# A nanobody on the sheet of a lipoate-protein ligase

The surface this nanobody covers is mostly β-strand, with lysines, small serines and a hydrophobic patch. It belongs to a lipoate-protein ligase from a Thorarchaeota archaeon.

Target: MRHNAVEFPEVGIVHKSSYKVPGGKLIKVSLEVEDRQISRILITGDFFIHPESTLPEIEENLIGCTLDKDEITEVIQSSLDARNAYPVGFTASDMAHAILKAFD

Starting nanobody: QVQLQESGGGLEQPGGSLRLSCATSGVTGDIWETGWYRQAPGKQRELVATFFEDGVKNYADFVEGRFTISRDNAKNTVYLQMNGLRPEDTAVYYCHAELFAEGSLRGEHYWGQGTQVTVSS

The predicted pose of the binder on its target:
């Protein structure tokens, strides 16, 4: 190999969490962080959002966020507000909690 | 290879109890979730209970506190204690596990062969 001092690319560490919202639904999160920012994220669970397209938009809008609860909560809430979305089983704060729980 | 082996099903009377077991093999400690689904004749498979690596538990609403999921860490076995059985609980119960390949955001799902639970009326 031409640069045999090559750092082997670290396979991205995927952080995972599950969070049962009190009185609500289950949120499952898997994500990667690069340069202290969310680089990939998948959010699933037994909650519902109407319209359904809001969830992929939340995931996309979270790319680039730092691991700061207030920043993450605001991005989620803004995405919900932009779609006039109707979440069932969680709040933006609950989802932010589930995301940050992946680092506990 | 990941293998899930259920046991503990059978015939019971209304109000009775059964304990289902799901032993996992072929995986070393990386199972993210293990749980139970059920499928009654003519119905779709539905979640019953899930146990997560960090100890979080999730139950379907119809469980109504009657079933308890637990894990024996030393045996890689998850249990479903079923109390207060009803005829509506009659179904094939499937063990399920979700595992993550290195670097994957999305898990792989594995299923057992199922164990029959029958509650007579």
């Amino acid at each position: 190999m031409r640069h045999n001092a090559v750092e082997f690319p670290e396979v991205g560490i995927v952080h995972k969490s599950s969070y049962k919202v009190p009185g609500g639904k289950l949120i499952k999160v898997s994500l990667e962080v690069e340069d202290r920012q969310i680089s990939r994220i998948l959010i699933t669970g037994d909650f519902f959002i109407h319209p359904e397209s809001t969830l992929p938009e939340i995931e996309e809008n979270l790319i680039g966020c730092t691991l700061d609860k207030d920043e993450i909560t605001e991005v989620i809430q803004s995405s919900l507000d932009a779609r006039n979305a109707y979440p069932v089983g969680f709040t933006a704060s609950d989802m932010a909690h589930a995301i940050l729980k992946a680092f506990d | 290879q990941v293998q899930l082996q259920e046991s503990g099903g059978g015939l019971e009377q209304p109000g009775g109890s059964l304990r289902l077991s799901c032993a996992t093999s072929g995986v070393t400690g990386d199972i993210w979730e293990t749980g139970w689904y059920r499928q009654a004749p003519g119905k779709q498979r539905e979640l019953v209970a899930t146990f997560f690596e960090d100890g979080v538990k999730n139950y379907a609403d119809f469980v109504e506190g009657r079933f308890t999921i637990s894990r024996d860490n030393a045996k890689n076995t998850v249990y479903l204690q079923m109390n207060g059985l009803r005829p509506e609980d009659t179904a094939v119960y499937y063990c399920h596990a979700e595992l993550f390949a290195e670097g994957s955001l999305r898990g792989e799902h594995y299923w057992g062969q199922g164990t029959q639970v029958t509650v007579s009326s």

Numbering runs sequentially along each chain, not by an antibody scheme. All structures and binding outcomes here are computed, with no experiment behind them. Each candidate mutates the current lead, initially the starting nanobody, and is compared with it.

## The CDR loops across the sheet

K57 in CDR2 grazes target K20, and F100 in CDR3 rests against target K16. Do K57→L and F100→Y make a tighter or a looser binder?

Prediction: Neither, so the lead stays. Leucine still grazes K20 and tyrosine still lies against K16, probably because it keeps the aromatic ring. Binder D54 adds a hydrogen bond to target S18's backbone, without evident benefit.

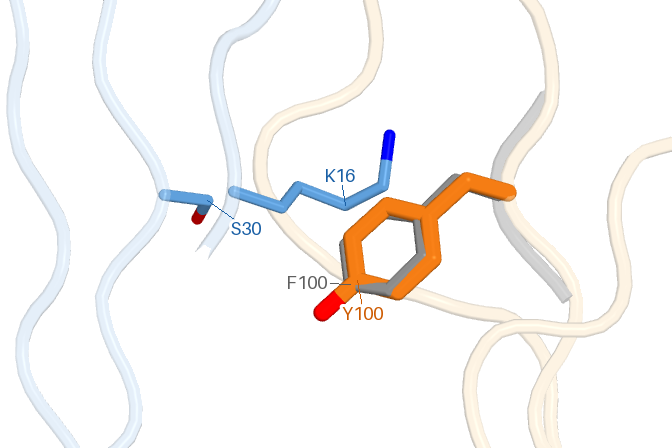
F100→Y beside target K16 and S30, with the old side chain gray, the new one orange and target residues blue. In every panel, a dashed line is a polar contact in that particular model; the text follows the consensus of the predictions, so the two can differ.

E33 in CDR1 forms a salt bridge with target K28, while E102 in CDR3 brushes target V11. What is the verdict on E33→F with E102→Y?

Prediction: Strongly unfavorable. No reliable binding arrangement emerges. Phenylalanine cannot pair with the lysine's charge, a plausible cost, though either mutation could be responsible.

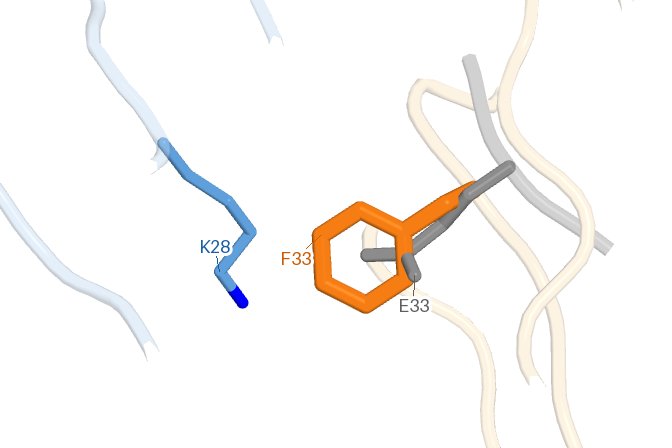
E33→F beside target K28.

N58 in CDR2 hydrogen-bonds to target K20 and D46 and leans on target L26. Does N58→D, together with E102→I near target V11, reduce affinity?

Prediction: Yes, greatly. I102 meets V11 and D58 forms a salt bridge with K20, but D58 also sits close to the negative D46. That repulsion may outweigh the gains.

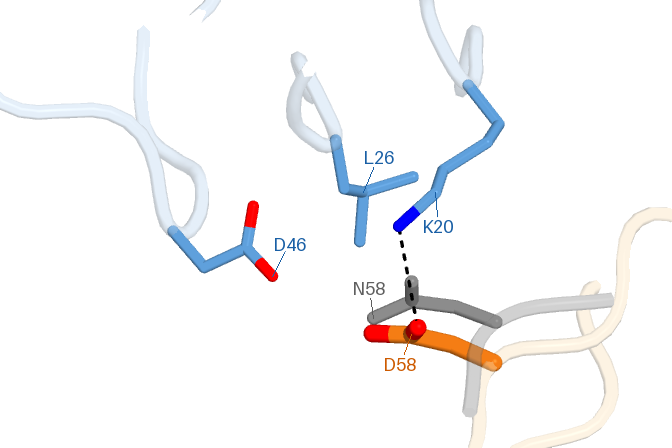
N58→D among target K20, L26 and D46.

L105 in CDR3 nestles among target V14, S30, L31, R40, I41 and L42, with a backbone hydrogen bond to S30. Would L105→Y, plus E102→W near target V11, hurt the grip?

Prediction: Yes, badly. The complex cannot be modelled with confidence. Two bulky rings may be more than this loop can fit against the target.

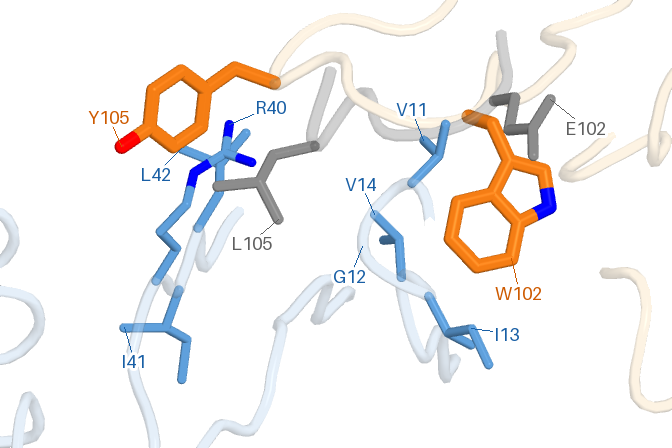
L105→Y and E102→W overlaid on the lead's pose, near target V11, G12, V14 and L42.

## CDR3 and its surroundings near target K16

F100 lies against target K16, and E102 only skims target V11. Is the candidate with F100→N and E102→I the better binder?

Prediction: Yes, and it becomes the current lead. N100 hydrogen-bonds to K16, and binder E98, already paired with target K28, gains a salt bridge to K16. I102 contacts target G12, which also makes a backbone hydrogen bond with binder G103. Better polar partners for K16 could explain the gain, but so could the G12 contacts.

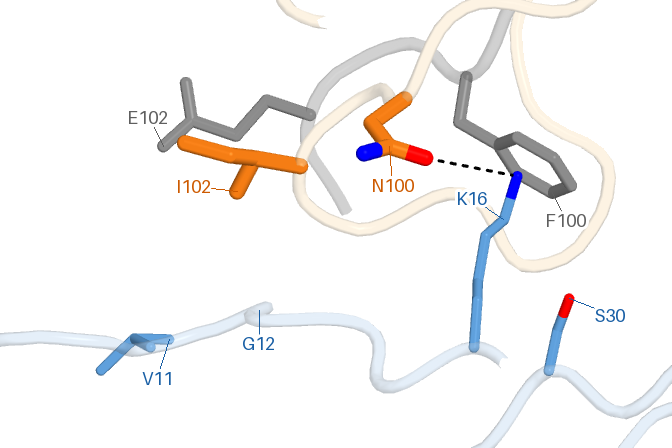
F100→N and E102→I with target V11, G12, K16 and S30.

G29 in CDR1 has no lasting contact with the target. Does G29→F bind more tightly or more loosely?

Prediction: Much more loosely, with no dependable pose. The contacts do not explain this. Glycine allows backbone angles that other residues resist, so it may shape CDR1.

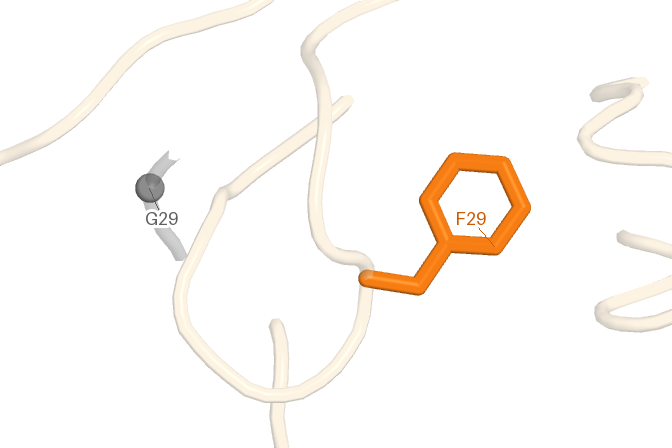
G29→F overlaid on the lead's pose, with no target residue close enough to draw.

E98 pairs with target K16 and K28, and N100 hydrogen-bonds to K16. What is the verdict on E98→D with N100→Q?

Prediction: Much weaker binding. The shorter D98 keeps K16 but loses K28, while the longer Q100 hardly meets K16. Binder G103 also loses its backbone hydrogen bond to target R40. Both mutations preserve the chemistry, so reach probably matters.

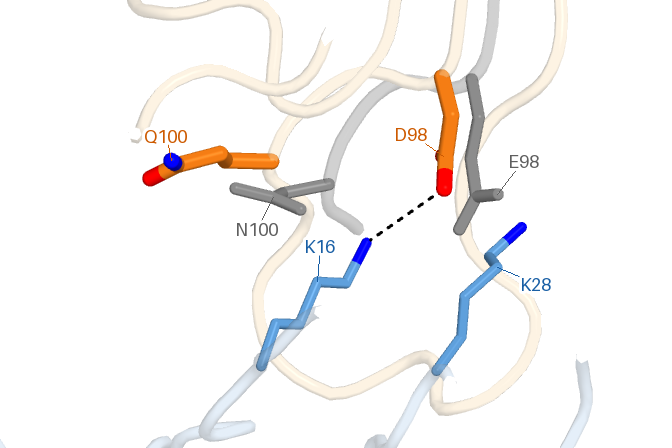
E98→D and N100→Q with target K16 and K28.

I102 sits against target G12. Does the reversion I102→E reduce affinity?

Prediction: No, it is about unchanged, and the lead keeps I102. Glutamate makes no steady contact, and binder G103 loses its bond to G12. These contacts appear dispensable, which points to F100→N as the main source of the earlier gain.

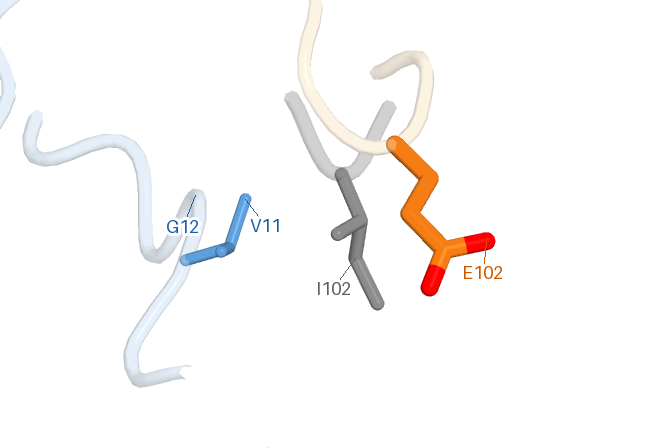
I102→E near target V11 and G12.

Would I102→T, a smaller branched residue in place of the one touching target G12, hurt the grip?

Prediction: No, binding holds steady, and the lead stays. Threonine only grazes G12. Position 102 seems peripheral, accepting charged, polar and hydrophobic residues.

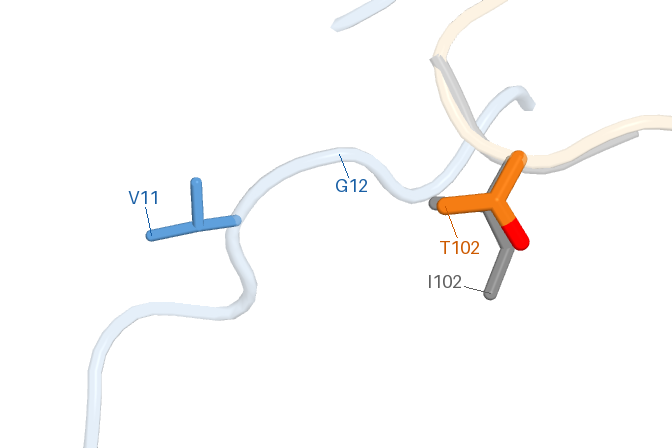
I102→T near target V11 and G12.

E98 pairs with target K16 and K28, while R106 in CDR3 lies against target L42. Do E98→Y and R106→S give a better binder?

Prediction: No, a far worse one, without a credible pose. Tyrosine removes the charge and serine removes most of a long side chain. Either could be costly.

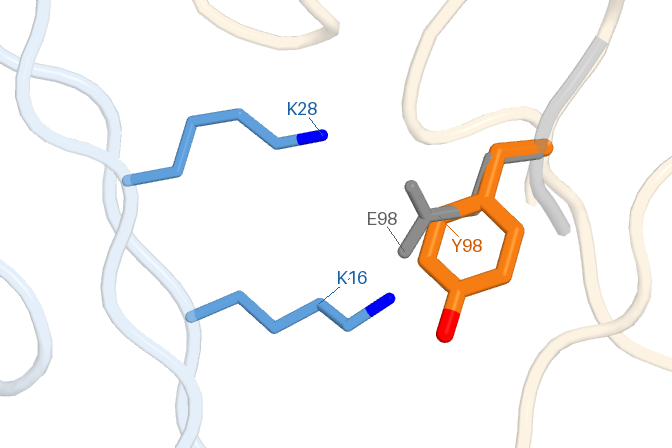
E98→Y overlaid on the lead's pose, beside target K16 and K28.

## From target S18 to the hydrophobic patch

F52 in CDR2 covers target S18, L26 and K28, and L105 occupies the patch around target V14 and L42. Do F52→T and L105→I tighten or loosen binding?

Prediction: They tighten it, and both enter the current lead. The nanobody shifts, and T52 only brushes S18. I105 keeps most of the patch and the backbone bond to target S30, and reaches target E32.

Binder E33 now hydrogen-bonds to S18, binder N58 bonds to that serine's backbone, and framework L47 meets L26. Binder D54 loses its salt bridge to target K101, and N58 gives up its earlier bonds to the side chains of target K20 and D46. Removing the ring may let the nanobody settle differently, but neither mutation can be credited alone.

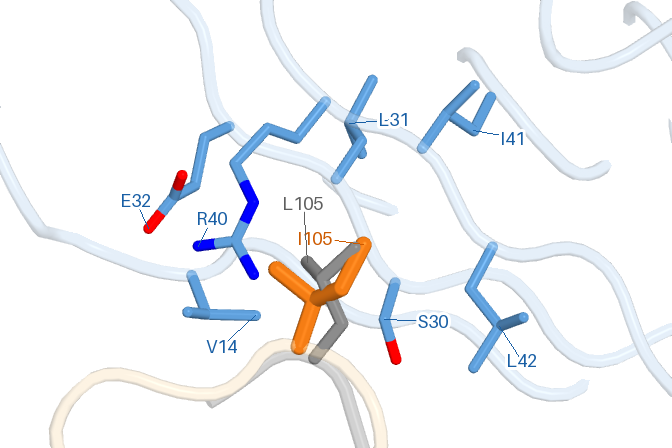
L105→I among target V14, S30, L31, E32, R40, I41 and L42.

W32 in CDR1 lies across target K16 and S17, and E98 pairs with target K16 and K28. What is the verdict on W32→S with E98→H?

Prediction: Very unfavorable, and no trustworthy complex forms. A broad ring and a negative charge vanish together, probably leaving the lysines poorly partnered.

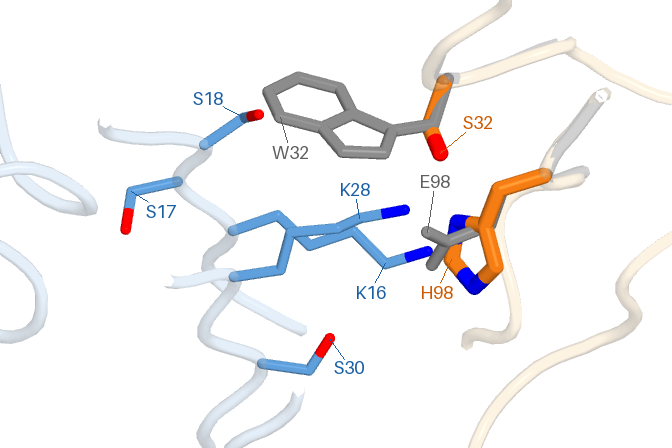
W32→S and E98→H overlaid on the lead's pose, with target K16, S17, S18, K28 and S30.

T50 in CDR2 skims target S18 and L26, and I105 fills the patch around target V14 and L42. Do T50→Q and I105→F reduce affinity?

Prediction: Yes, sharply. Q50 meets L26 and F105 touches the whole patch, but the pose moves. Binder N58 loses its bonds to S18, and binder L47 leaves L26. The added bulk may push the nanobody out of its seat.

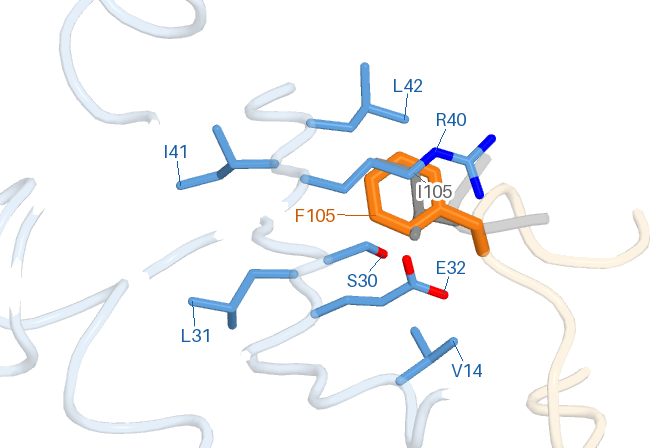
I105→F among target V14, S30, L31, E32, R40, I41 and L42.

A101 in CDR3 makes no steady target contact. Would A101→D hurt the grip?

Prediction: Yes, severely. The aspartate just reaches hydrophobic target V14. Binder D54 regains target K101, but binder E33 and N58 lose hydrogen bonds to target S18, and binder L47 leaves target L26. An unpaired charge may disturb the loop, though the contacts leave the cause uncertain.

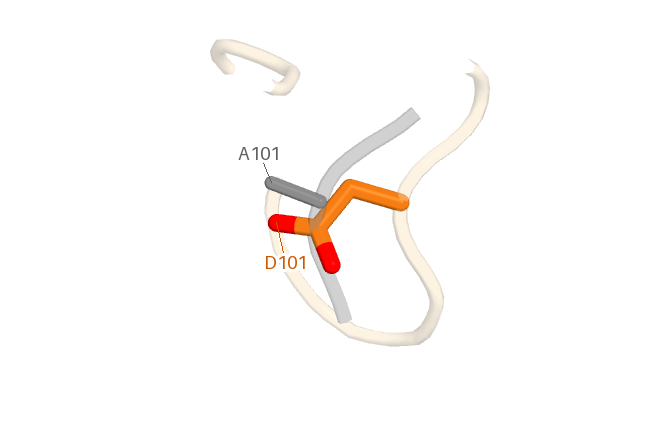
A101→D, with no target residue close enough to draw.

## CDR2 beside target K20

N58 now hydrogen-bonds to target S18's side chain and to the backbones of target S18 and K20, while touching target L26. Is N58→D, on its own, the better binder?

Prediction: No, it is far worse. D58 pairs with K20 but again approaches target D46. The pose shifts, and framework D61 loses its own salt bridge to K20. Aspartate cannot donate hydrogen bonds as the amide does, and that, with the repulsion, probably explains the drop.

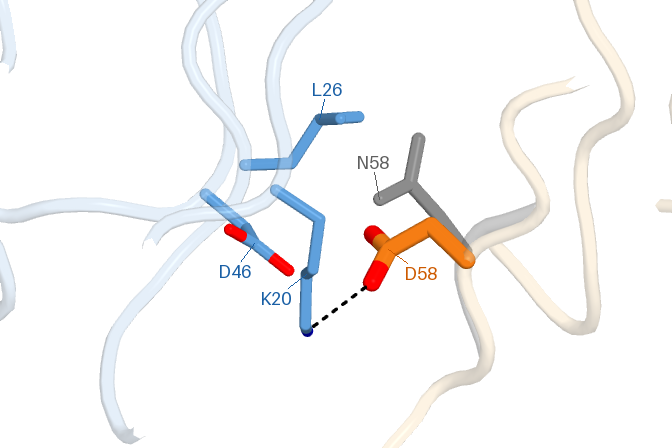
N58→D with target K20, L26 and D46, the lead overlaid on the candidate's pose.

Does N58→Y, replacing that same amide at target S18 and K20, bind more tightly or more loosely?

Prediction: More loosely. Tyrosine contacts target K20, K25, L26 and D46 and hydrogen-bonds to D46. However, position 58 no longer bonds to S18, nor does binder E33, and binder L47 leaves L26. A broader footprint apparently cannot replace the compact amide's bonds.

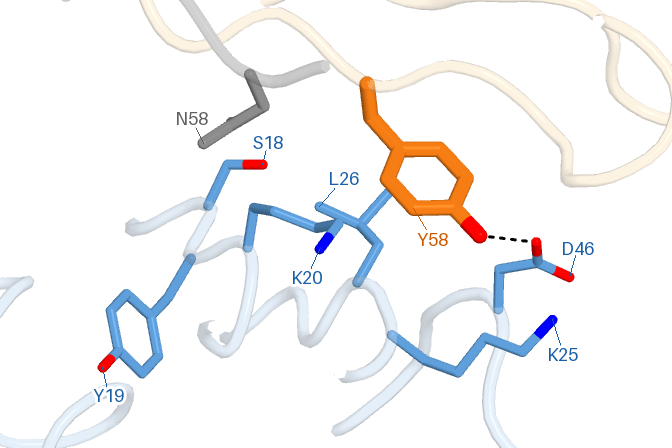
N58→Y with target S18, Y19, K20, K25, L26 and D46.

## CDR3 over the target strands

N100 hydrogen-bonds to target K16. What is the verdict on the reversion N100→F?

Prediction: Favorable, and it becomes the current lead. The ring lies against both K16 and target S30, although binder E98 loses its K16 salt bridge. The starting F100 touched only K16, so the shift that came with T52 and I105 may have changed which residue fits best.

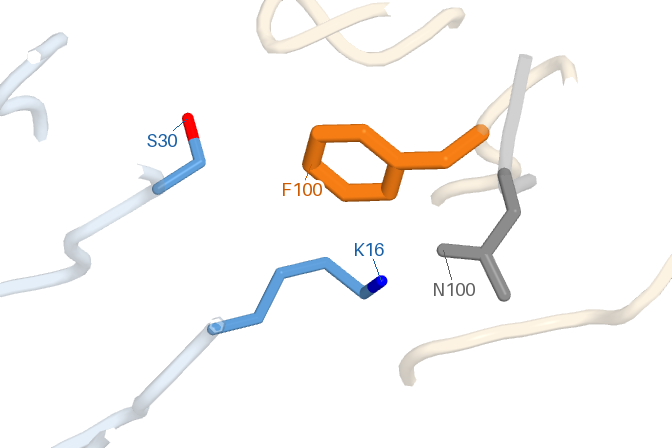
N100→F beside target K16 and S30.

E98 pairs with target K28, and I105 sits in the patch around target V14 and L42. Do E98→Y and I105→M reduce affinity?

Prediction: Yes, drastically, leaving no reliable pose. Every candidate that replaces E98 fares badly, which suggests its K28 bridge matters, though each also carries another mutation.

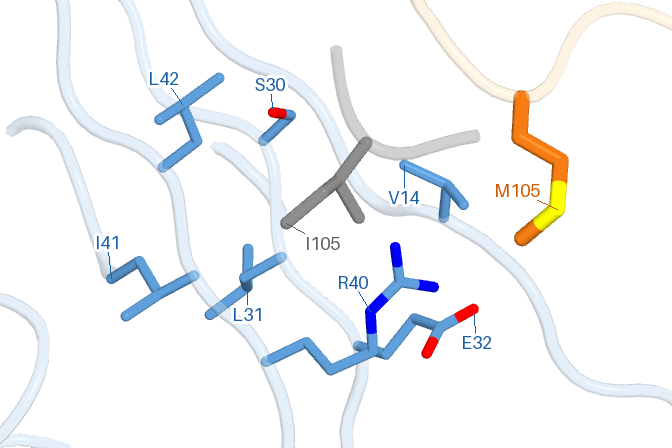
I105→M overlaid on the lead's pose, among target V14, S30, L31, E32, R40, I41 and L42.

Y59 in CDR2 brushes target K20, and F100 covers target K16 and S30. Would Y59→D with F100→D hurt the grip?

Prediction: Yes, heavily. D59 still only grazes K20, while D100 forms a salt bridge with K16 but loses S30. The nanobody shifts, breaking hydrogen bonds from binder E33 and N58 to target S18 and separating binder L47 from target L26. The new charge pair seems a poor exchange.

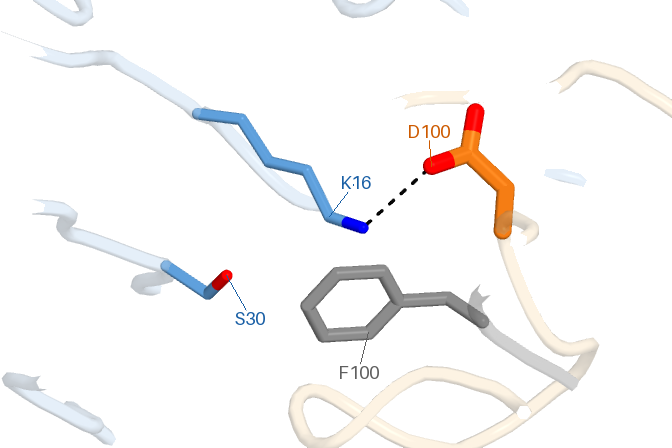
F100→D beside target K16 and S30.

## The whole interface

The best design carries F52→T, E102→I and L105→I. It is predicted to bind far better than the start, with a confidently modelled interface.

Final nanobody: QVQLQESGGGLEQPGGSLRLSCATSGVTGDIWETGWYRQAPGKQRELVATFTEDGVKNYADFVEGRFTISRDNAKNTVYLQMNGLRPEDTAVYYCHAELFAIGSIRGEHYWGQGTQVTVSS

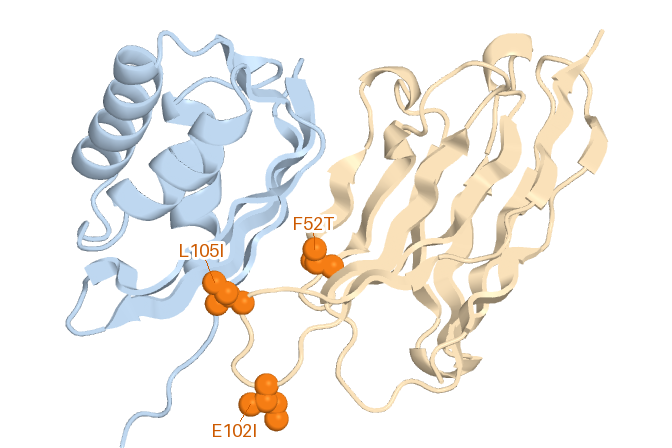
The final complex, with the target pale blue, the nanobody pale orange and side chains that differ from the start as orange spheres.

The predictions favor a binder that meets each target lysine differently: glutamates at 33 and 98 for K28, aromatic rings at 32 and 100 against K16, and D61 for K20. They favor a neutral amide at 58 bonding to target S18 and the K20 backbone, with binder L47 against target L26. Isoleucine at 105, beside R106, suits the patch around target V14 and L42 when accompanied by a small threonine at 52. Position 102 accepts glutamate, threonine or isoleucine.

The clearest things to avoid are aspartate or tyrosine at 58, aspartate at 101 and phenylalanine at 29. Rings at 105 and the loss of either glutamate also look risky, though they appear only in paired mutations. In these models, an extra salt bridge does not make up for losing the fit around target S18 and L26.